# Substitutions in a minibinder against a DUF4412 protein from Alistipes indistinctus

Target, a DUF4412 domain-containing protein or one domain of it: MALIGYQRKSERKNGGIRTVGLTEASNIASIEYSKDDRAFFEITLVNGQKFTKYEFREDEAEYKETISLSNHSPIVTHELTFMLDKMGYEASASVESMLNTTLGGLVALVRTTNDEIFLVGYSLPFEKERPLRIASVTATTGKQLRDETTETITLRSIDTNMALPFVGDIDALF

Starting binder, 67 residues: SQEYIFTFKKGKSYAENREKIFELFKKLVEEIKKKYKEYDDDYDDDDEVEATFEINLKNVKFTITVN

The two are predicted to dock like this:
Amino acid sequence: MALIGYQRKSERKNGGIRTVGLTEASNIASIEYSKDDRAFFEITLVNGQKFTKYEFREDEAEYKETISLSNHSPIVTHELTFMLDKMGYEASASVESMLNTTLGGLVALVRTTNDEIFLVGYSLPFEKERPLRIASVTATTGKQLRDETTETITLRSIDTNMALPFVGDIDALF
Amino acid sequence: SQEYIFTFKKGKSYAENREKIFELFKKLVEEIKKKYKEYDDDYDDDDEVEATFEINLKNVKFTITVN
């Protein structure tokens, strides 16, 4: 197919998730914020703890923020959604481990296809008190997708701020 | 209600797109509130205007509803 230039296709492919790191909120000892850069720059984990890395192809994960404005404080809902192929044991084990998350909830590092990294489930004003929690787990028979059942997991947090960037070394946290 | 949809341009960061479009959204909401105050003093425009800004990694949709 020779160069049928379609500028819209190029723009749509820009905006996926490459990597998600997850950890329990209780695993975080501290997170440092730079007011000048408006970004988090260092995460210190409780001894021996790490973020667990999840890597995705384009369109297997998405991130959404929804802000409702009124005369009251803004409400910001953060949603991180991923599809796990039902292909096997690994998908079921991953879902089970997330469901077994204790009362502390989850904190996520979201790395986009543009190599931006955002911290989700940690609140600048509320710190660890606004974590991500499982909002839904949906299994879908995937006849249209060639394979069998796909499990879709949505993590959600409710905060007053949109997610802030992380500019530290994400690879050191895996 | 009115919907606005913006698609992110290649080479622009999520943070830059979010900030720019969110400022536009806030300005538009305030302009609508001002118009209602000027038009009718009996209206409580703060309760009459509901606004939602929804952003993902590919686009922004915002909705402004005047009741």

The site centered on the target strand running from Tyr63 to Leu69. The binder's second strand paired with it through backbone hydrogen bonds, while its first helix lay against target Glu65, Ile67, Leu69, Glu116, Phe118 and Met162. A binder loop reached the target loop at Gly15 to Ile17.

All structures and outcomes were computed, and none was measured experimentally. Each step altered the parent sequence, the best binder up to that point, and was compared with it.

## Step 1: phenylalanine 53 to methionine

Predicted affinity for the Met53 variant rose sharply, and it became the parent sequence. Like phenylalanine, methionine packed on target Ile67 and kept the backbone pairing there. Binder Phe22 gained contact with target Leu69, while binder Glu54 traded its salt bridge to target Lys64 for packing on Thr66. The flexible side chain may have let helix and strand settle more closely around the target's hydrophobic residues.

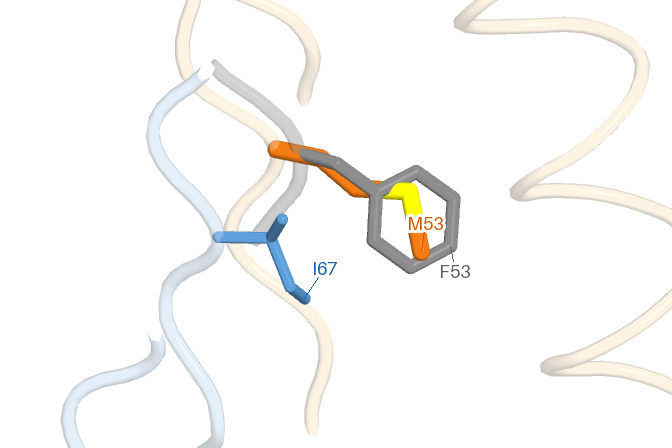
Phenylalanine 53 to methionine beside target Ile67, with the old side chain gray, the new one orange and target residues blue. Dashes in these pictures mark polar contacts in a single prediction; the text follows the consensus of the predictions, so the two can differ.

## Step 2: valine 29 to threonine and asparagine 56 to threonine

With both substitutions, the complex was predicted to form less readily, and the parent sequence stayed. Helix position 29 still only grazed target Leu69, and loop position 56 still packed on target Lys64. Elsewhere, binder Phe22 and Thr52 lost contact with target Leu69 and Ser68, while binder Ile55 and Leu57 gained target Ile67 and Tyr63. These mixed shifts did not clearly explain the decline.

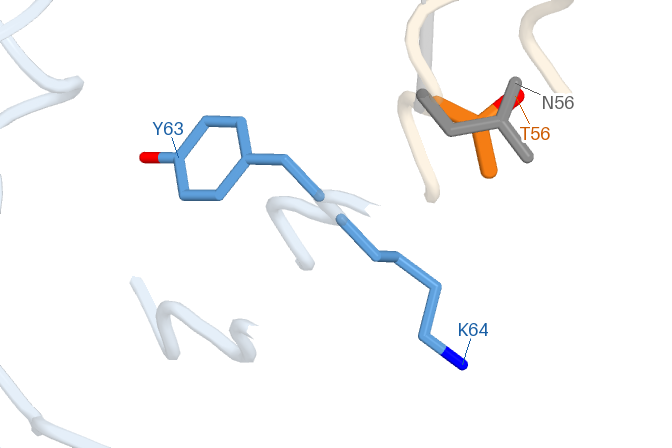
Asparagine 56 to threonine near target Tyr63 and Lys64.

## Step 3: lysine 10 to arginine and leucine 57 to alanine

The modelled effect on binding was strongly negative, and neither substitution was kept. Binder Leu57 had packed on target Gly15, Gly16, Ile17 and Thr112, whereas alanine merely brushed Gly16 and Tyr63. The salt bridge from binder Lys58 to target Asp59 also disappeared. Arg10 formed a new one with target Glu116, but this probably could not offset the loss of the loop's hydrophobic anchor.

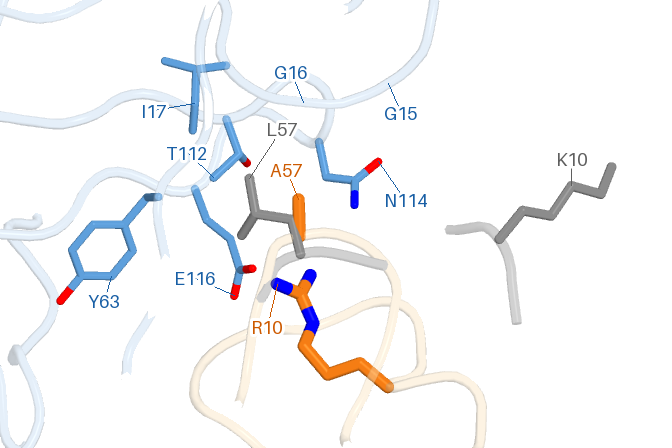
Leucine 57 to alanine and lysine 10 to arginine, with target Gly15 to Ile17, Thr112 and Glu116.

## Step 4: methionine 53 to phenylalanine and glutamate 54 to aspartate

Predicted affinity fell steeply, and the variant was discarded. In the parent sequence these strand residues packed on target Ile67 and Thr66, but the variant could not be placed reliably on the target. Undoing step 1 plausibly contributed, although the starting binder had docked with Phe53, so the shorter Asp54 may also have mattered.

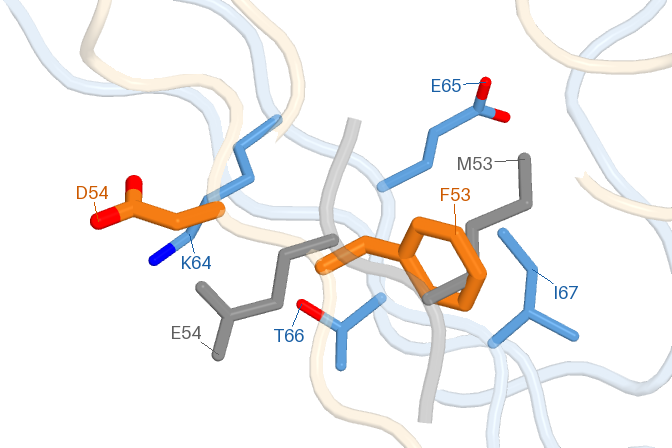
Methionine 53 to phenylalanine and glutamate 54 to aspartate, overlaid on the earlier pose beside target Lys64 to Ile67.

## Step 5: alanine 15 to leucine and asparagine 56 to threonine

This pair was predicted to make the complex form more readily, and both entered the parent sequence. Binder Ala15, in the helix, had touched target Phe118 and made a backbone hydrogen bond to Glu116; leucine instead packed on Glu116 and Pro165. Thr56 kept asparagine's contact with target Lys64. Binder Lys12, Tyr14 and Arg18 added contacts with target Asn114, Tyr63 and Glu65, respectively. Leucine's greater nonpolar reach was the likelier cause, though it was not tested alone.

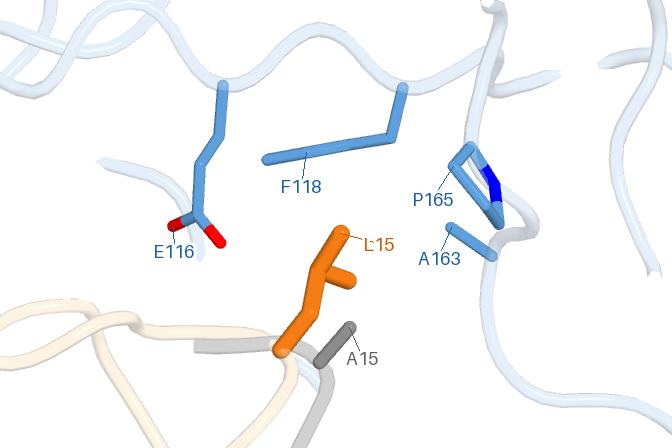
Alanine 15 to leucine among target Glu116, Phe118, Ala163 and Pro165.

## Step 6: phenylalanine 8 to lysine and glutamate 54 to histidine

The computed effect on binding was severely negative, so the parent sequence stood. Binder Glu54 had packed on target Thr66, which histidine hardly reached. Phe8, in the binder's first strand, lost its marginal contact with target Asn14 on becoming lysine. Such small differences did not account for the size of the drop; replacing an aromatic residue with a charge may have disturbed the binder's own fold.

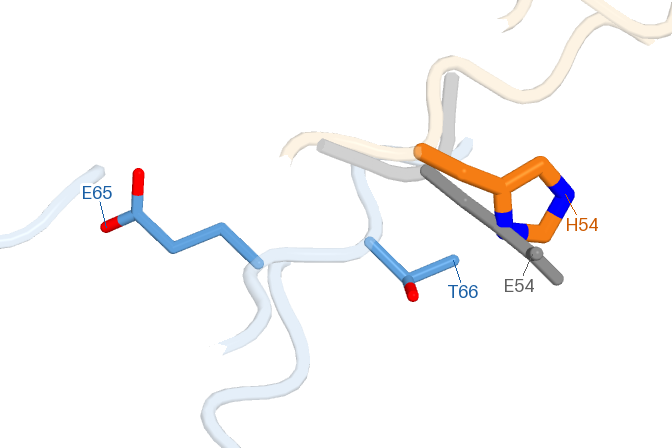
Glutamate 54 to histidine beside target Glu65 and Thr66.

## Step 7: arginine 18 to tyrosine and lysine 26 to arginine

Predicted affinity dropped heavily, and both helix substitutions were rejected. Binder Arg18 had formed a salt bridge with target Glu65, packed on Met162 and hydrogen bonded to the Ala163 backbone, while Lys26 only skimmed target Leu69. The variant had no dependable docked structure. A rigid ring in place of a flexible polar chain seemed a likelier problem than the conservative change at 26.

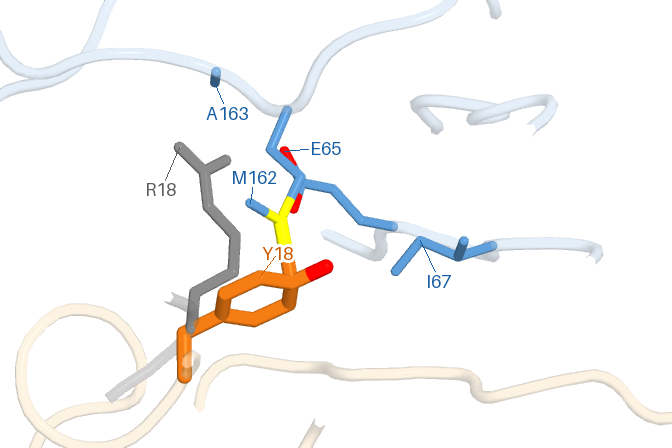
Arginine 18 to tyrosine near target Glu65, Ile67, Met162 and Ala163.

## Step 8: threonine 52 to leucine and isoleucine 55 to lysine

The complex was expected to form far less readily, and the variant was dropped. Binder Ile55 had packed on target Glu65 and paired with its backbone, while Thr52 lightly touched target Ile67 and Ser68. The binder now docked differently, with neither new residue in steady contact. Both original residues were beta-branched, which favors strands, so their replacement may have undermined the pairing.

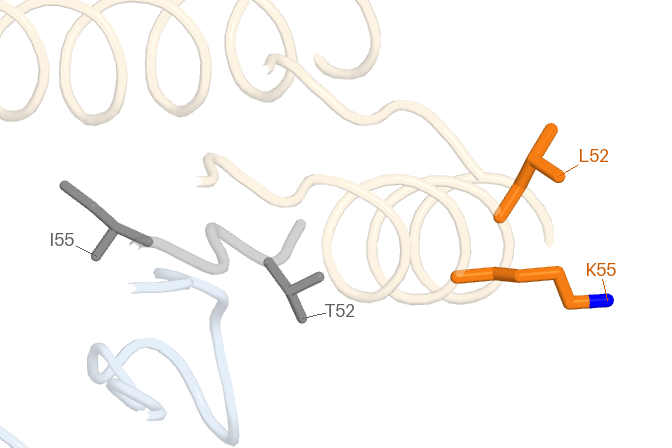
Isoleucine 55 to lysine and threonine 52 to leucine, with the old binder overlaid on the new pose.

## Step 9: tyrosine 14 to histidine and isoleucine 55 to leucine

The predicted effect on binding was negative, and the parent sequence was retained. Binder Tyr14 had packed on target Tyr63 and Phe118 and hydrogen bonded to Glu65; the smaller histidine kept only the backbone bond to Glu116. Leu55 preserved the strand pairing but stopped packing on target Glu65, as did binder Arg18. Poorer coverage around that glutamate probably outweighed a new contact between binder Leu57 and target Phe118.

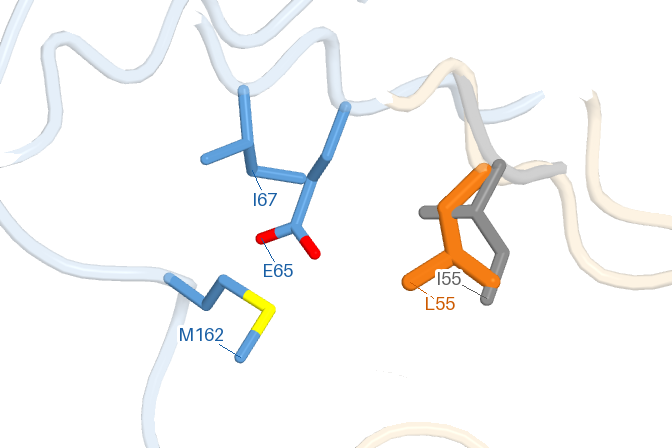
Isoleucine 55 to leucine near target Glu65, Ile67 and Met162.

## Step 10: phenylalanine 22 to leucine and methionine 53 to phenylalanine

Computed affinity went down greatly, and neither substitution was carried forward. Binder Leu22 still packed on target Ile67 and Met162, and Phe53 still paired with and packed on Ile67. Only the packing of binder Arg18 on target Glu65 was lost, so the contacts explained little. Reversing step 1 could have been enough, which left the effect of Leu22 unresolved.

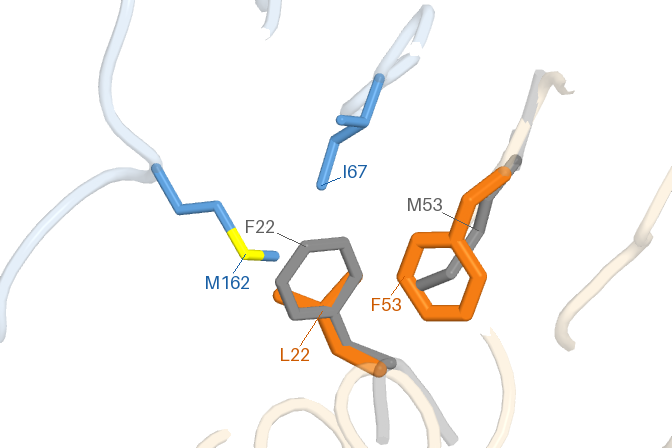
Methionine 53 to phenylalanine and phenylalanine 22 to leucine beside target Ile67 and Met162.

## Step 11: lysine 10 to valine and arginine 18 to glutamine

The complex was predicted to form more readily, and this variant became the parent sequence. Gln18 replaced arginine's salt bridge to target Glu65 with a hydrogen bond and stayed on Met162, but gave up the bond to Ala163. Val10 lost lysine's faint contacts with target Arg12 and Asn14. Binder Leu15 gained a backbone bond to target Glu116, and binder Leu57 reached target Phe118. A shorter polar residue at 18 may have seated the helix better, though the two substitutions were not separated.

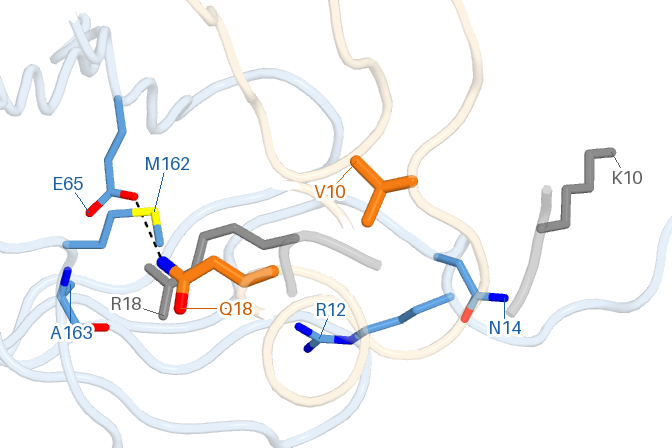
Arginine 18 to glutamine and lysine 10 to valine, with target Arg12, Asn14, Glu65, Met162 and Ala163.

## Step 12: lysine 26 to leucine and valine 29 to threonine

The modelled effect on binding was about neutral, and the parent sequence stayed. Leu26 packed on target Leu69, which lysine had scarcely touched, and Thr29 kept valine's contact there. Binder Ala51 and Glu54 added packing on target Leu69 and Lys64. However, binder Tyr14 lost its hydrogen bond to target Glu65, and binder Phe22 left target Ile67, so gains and losses may have cancelled.

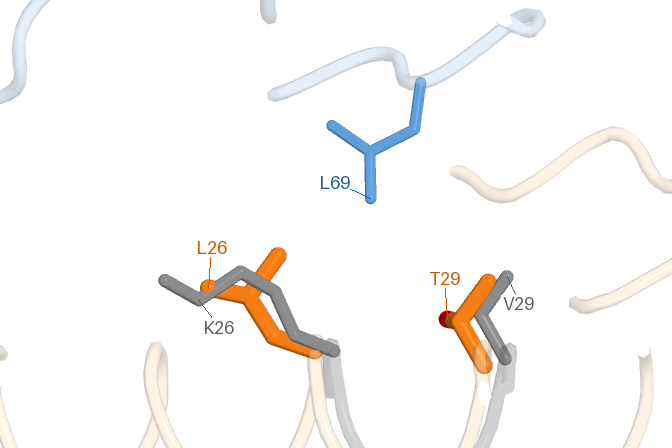
Valine 29 to threonine and lysine 26 to leucine around target Leu69.

## Step 13: tyrosine 36 to methionine

Predicted affinity for the Met36 variant stayed about the same, and it was not adopted. Neither side chain at this helix position made lasting contact with the target, consistent with a position outside the interface.

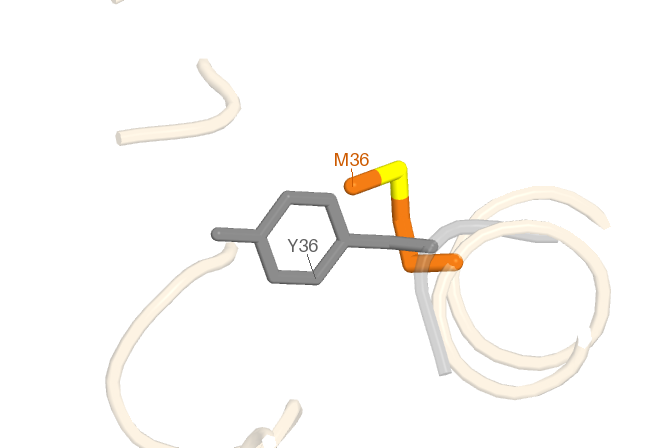
Tyrosine 36 to methionine, with no target residue close enough to draw.

## Step 14: valine 29 to threonine and tyrosine 39 to glutamate

The complex was expected to form about as readily, so the parent sequence was unchanged. Thr29, similar in shape to valine, again packed on target Leu69, and helix position 39 remained clear of the target. Binder Glu54 regained its salt bridge with target Lys64 without evident benefit.

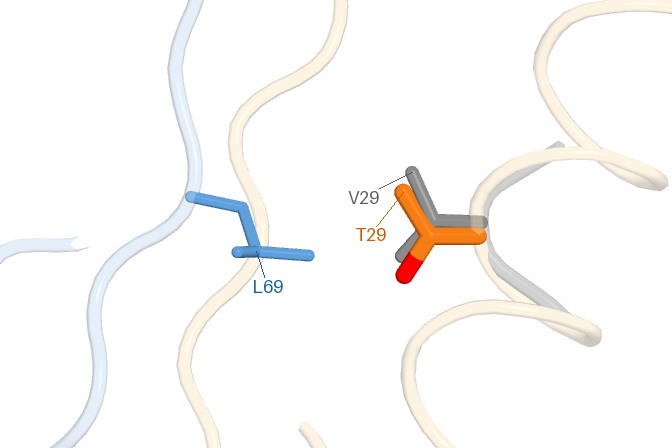
Valine 29 to threonine beside target Leu69.

## Step 15: lysine 12 to leucine and glutamate 19 to threonine

The computed effect on binding was roughly neutral, and neither substitution was kept. Leu12 retained the binder loop's backbone hydrogen bond to target Asn114 and added packing on target Arg12. Thr19, in the helix, lost glutamate's salt bridge with target Arg38. Either that bridge was worth little or the new packing compensated for it.

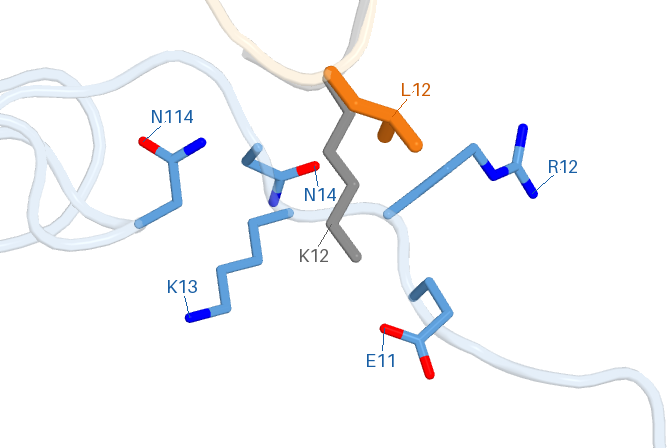
Lysine 12 to leucine near target Glu11 to Asn14 and Asn114.

## Step 16: tyrosine 14 to tryptophan and glutamine 18 to methionine

Predicted affinity fell sharply, and the variant was set aside. Binder Trp14 still packed on target Tyr63 and Phe118, and Met18 on target Met162, but both side-chain hydrogen bonds to target Glu65 vanished. Losing the tyrosine's bond had been tolerated in step 12, when Gln18 remained. Covering the carboxylate with neither polar partner was probably costly.

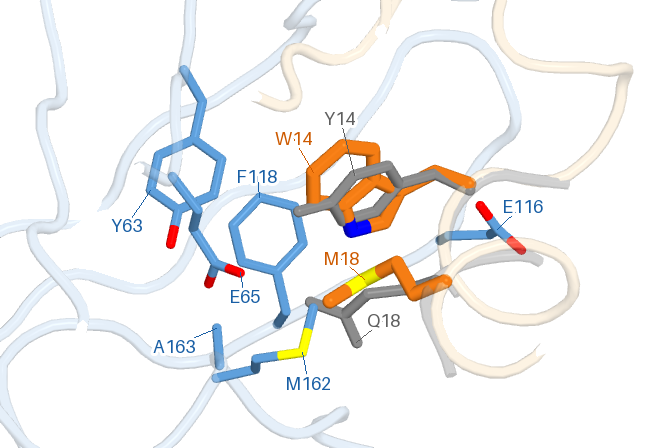
Tyrosine 14 to tryptophan and glutamine 18 to methionine among target Tyr63, Glu65, Phe118 and Met162.

## Step 17: glutamine 18 to tyrosine and alanine 51 to leucine

The complex was predicted to form much less readily, and the parent sequence stood. Binder Gln18 had engaged target Glu65 and Met162, and binder Ala51 had paired with the backbone of target Leu69. As in step 7, a variant carrying Tyr18 yielded no trustworthy placement. This suggested too little room for the ring, although the bulkier Leu51 could have contributed.

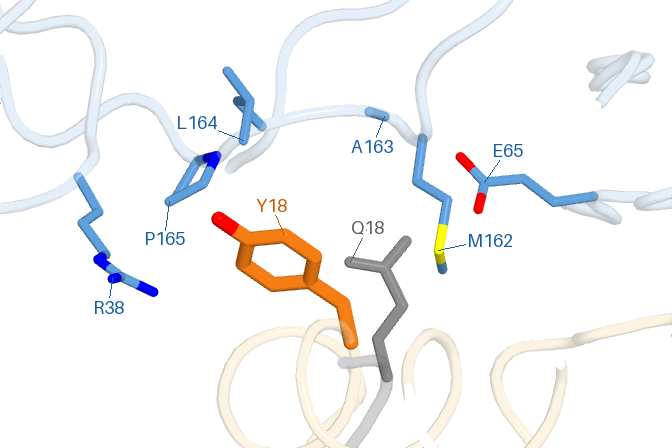
Glutamine 18 to tyrosine near target Arg38, Glu65 and Met162 to Pro165.

## Step 18: leucine 15 to phenylalanine and glutamine 18 to glutamate

The modelled effect on binding was negative, and both substitutions were rejected. Glu18 stayed on target Met162 but set a negative charge beside target Glu65, where glutamine had made a hydrogen bond. Phe15 kept leucine's packing and reached target Leu164, but lost the backbone bond to Glu116, and binder Tyr14 came off target Phe118. Charge repulsion was a likely cause, perhaps with crowding by the new ring.

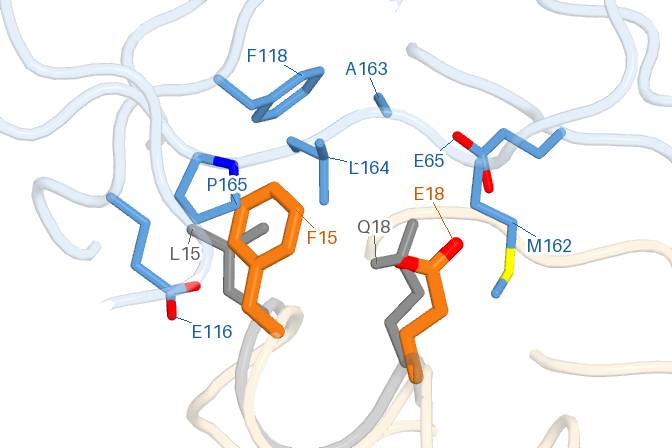
Leucine 15 to phenylalanine and glutamine 18 to glutamate near target Glu65, Glu116, Phe118 and Met162 to Pro165.

## The final design

The best design came from step 11 and was predicted to bind far better than the start, with a confidently modelled interface. It carried lysine 10 to valine, alanine 15 to leucine, arginine 18 to glutamine, asparagine 56 to threonine and phenylalanine 53 to methionine.

Final binder: SQEYIFTFKVGKSYLENQEKIFELFKKLVEEIKKKYKEYDDDYDDDDEVEATMEITLKNVKFTITVN

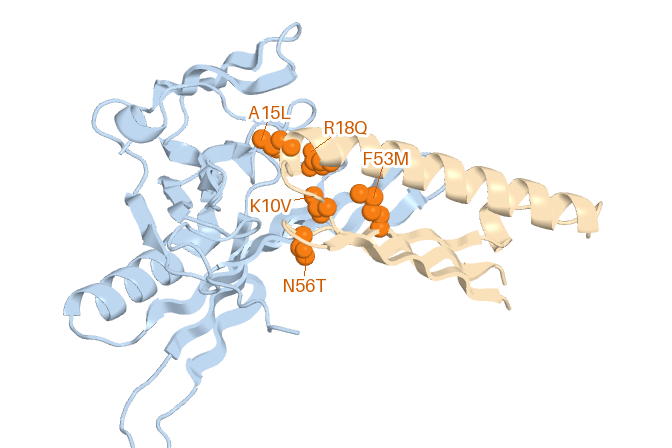
The final complex, with the target pale blue, the binder pale orange and side chains that differ from the start as orange spheres.

## What the target wants from a binder

The predictions favored a strand pairing binder positions 51, 53 and 55 with target Leu69, Ile67 and Glu65, with flexible methionine at 53 and beta-branched isoleucine at 55. Beyond the strand, they favored a sizeable hydrophobic residue, Leu57, against the target's Gly15 to Ile17 loop.

On the helix, the preferred arrangement gave target Glu65 hydrogen bond donors, binder Tyr14 and Gln18, which also packed on the surrounding nonpolar surface. Binder Leu15 covered target Phe118 and Pro165, and binder Phe22 spanned target Ile67, Leu69 and Met162. Binder positions 12, 19, 26, 36 and 39 appeared more tolerant, and added salt bridges brought no clear gain.

The predictions argued against phenylalanine at binder position 53, alanine at 57, lysine at 55, tyrosine or an acid at 18, and leaving target Glu65 without a polar partner. Apart from the preference at 53, these warnings were inferred from paired substitutions and are less certain.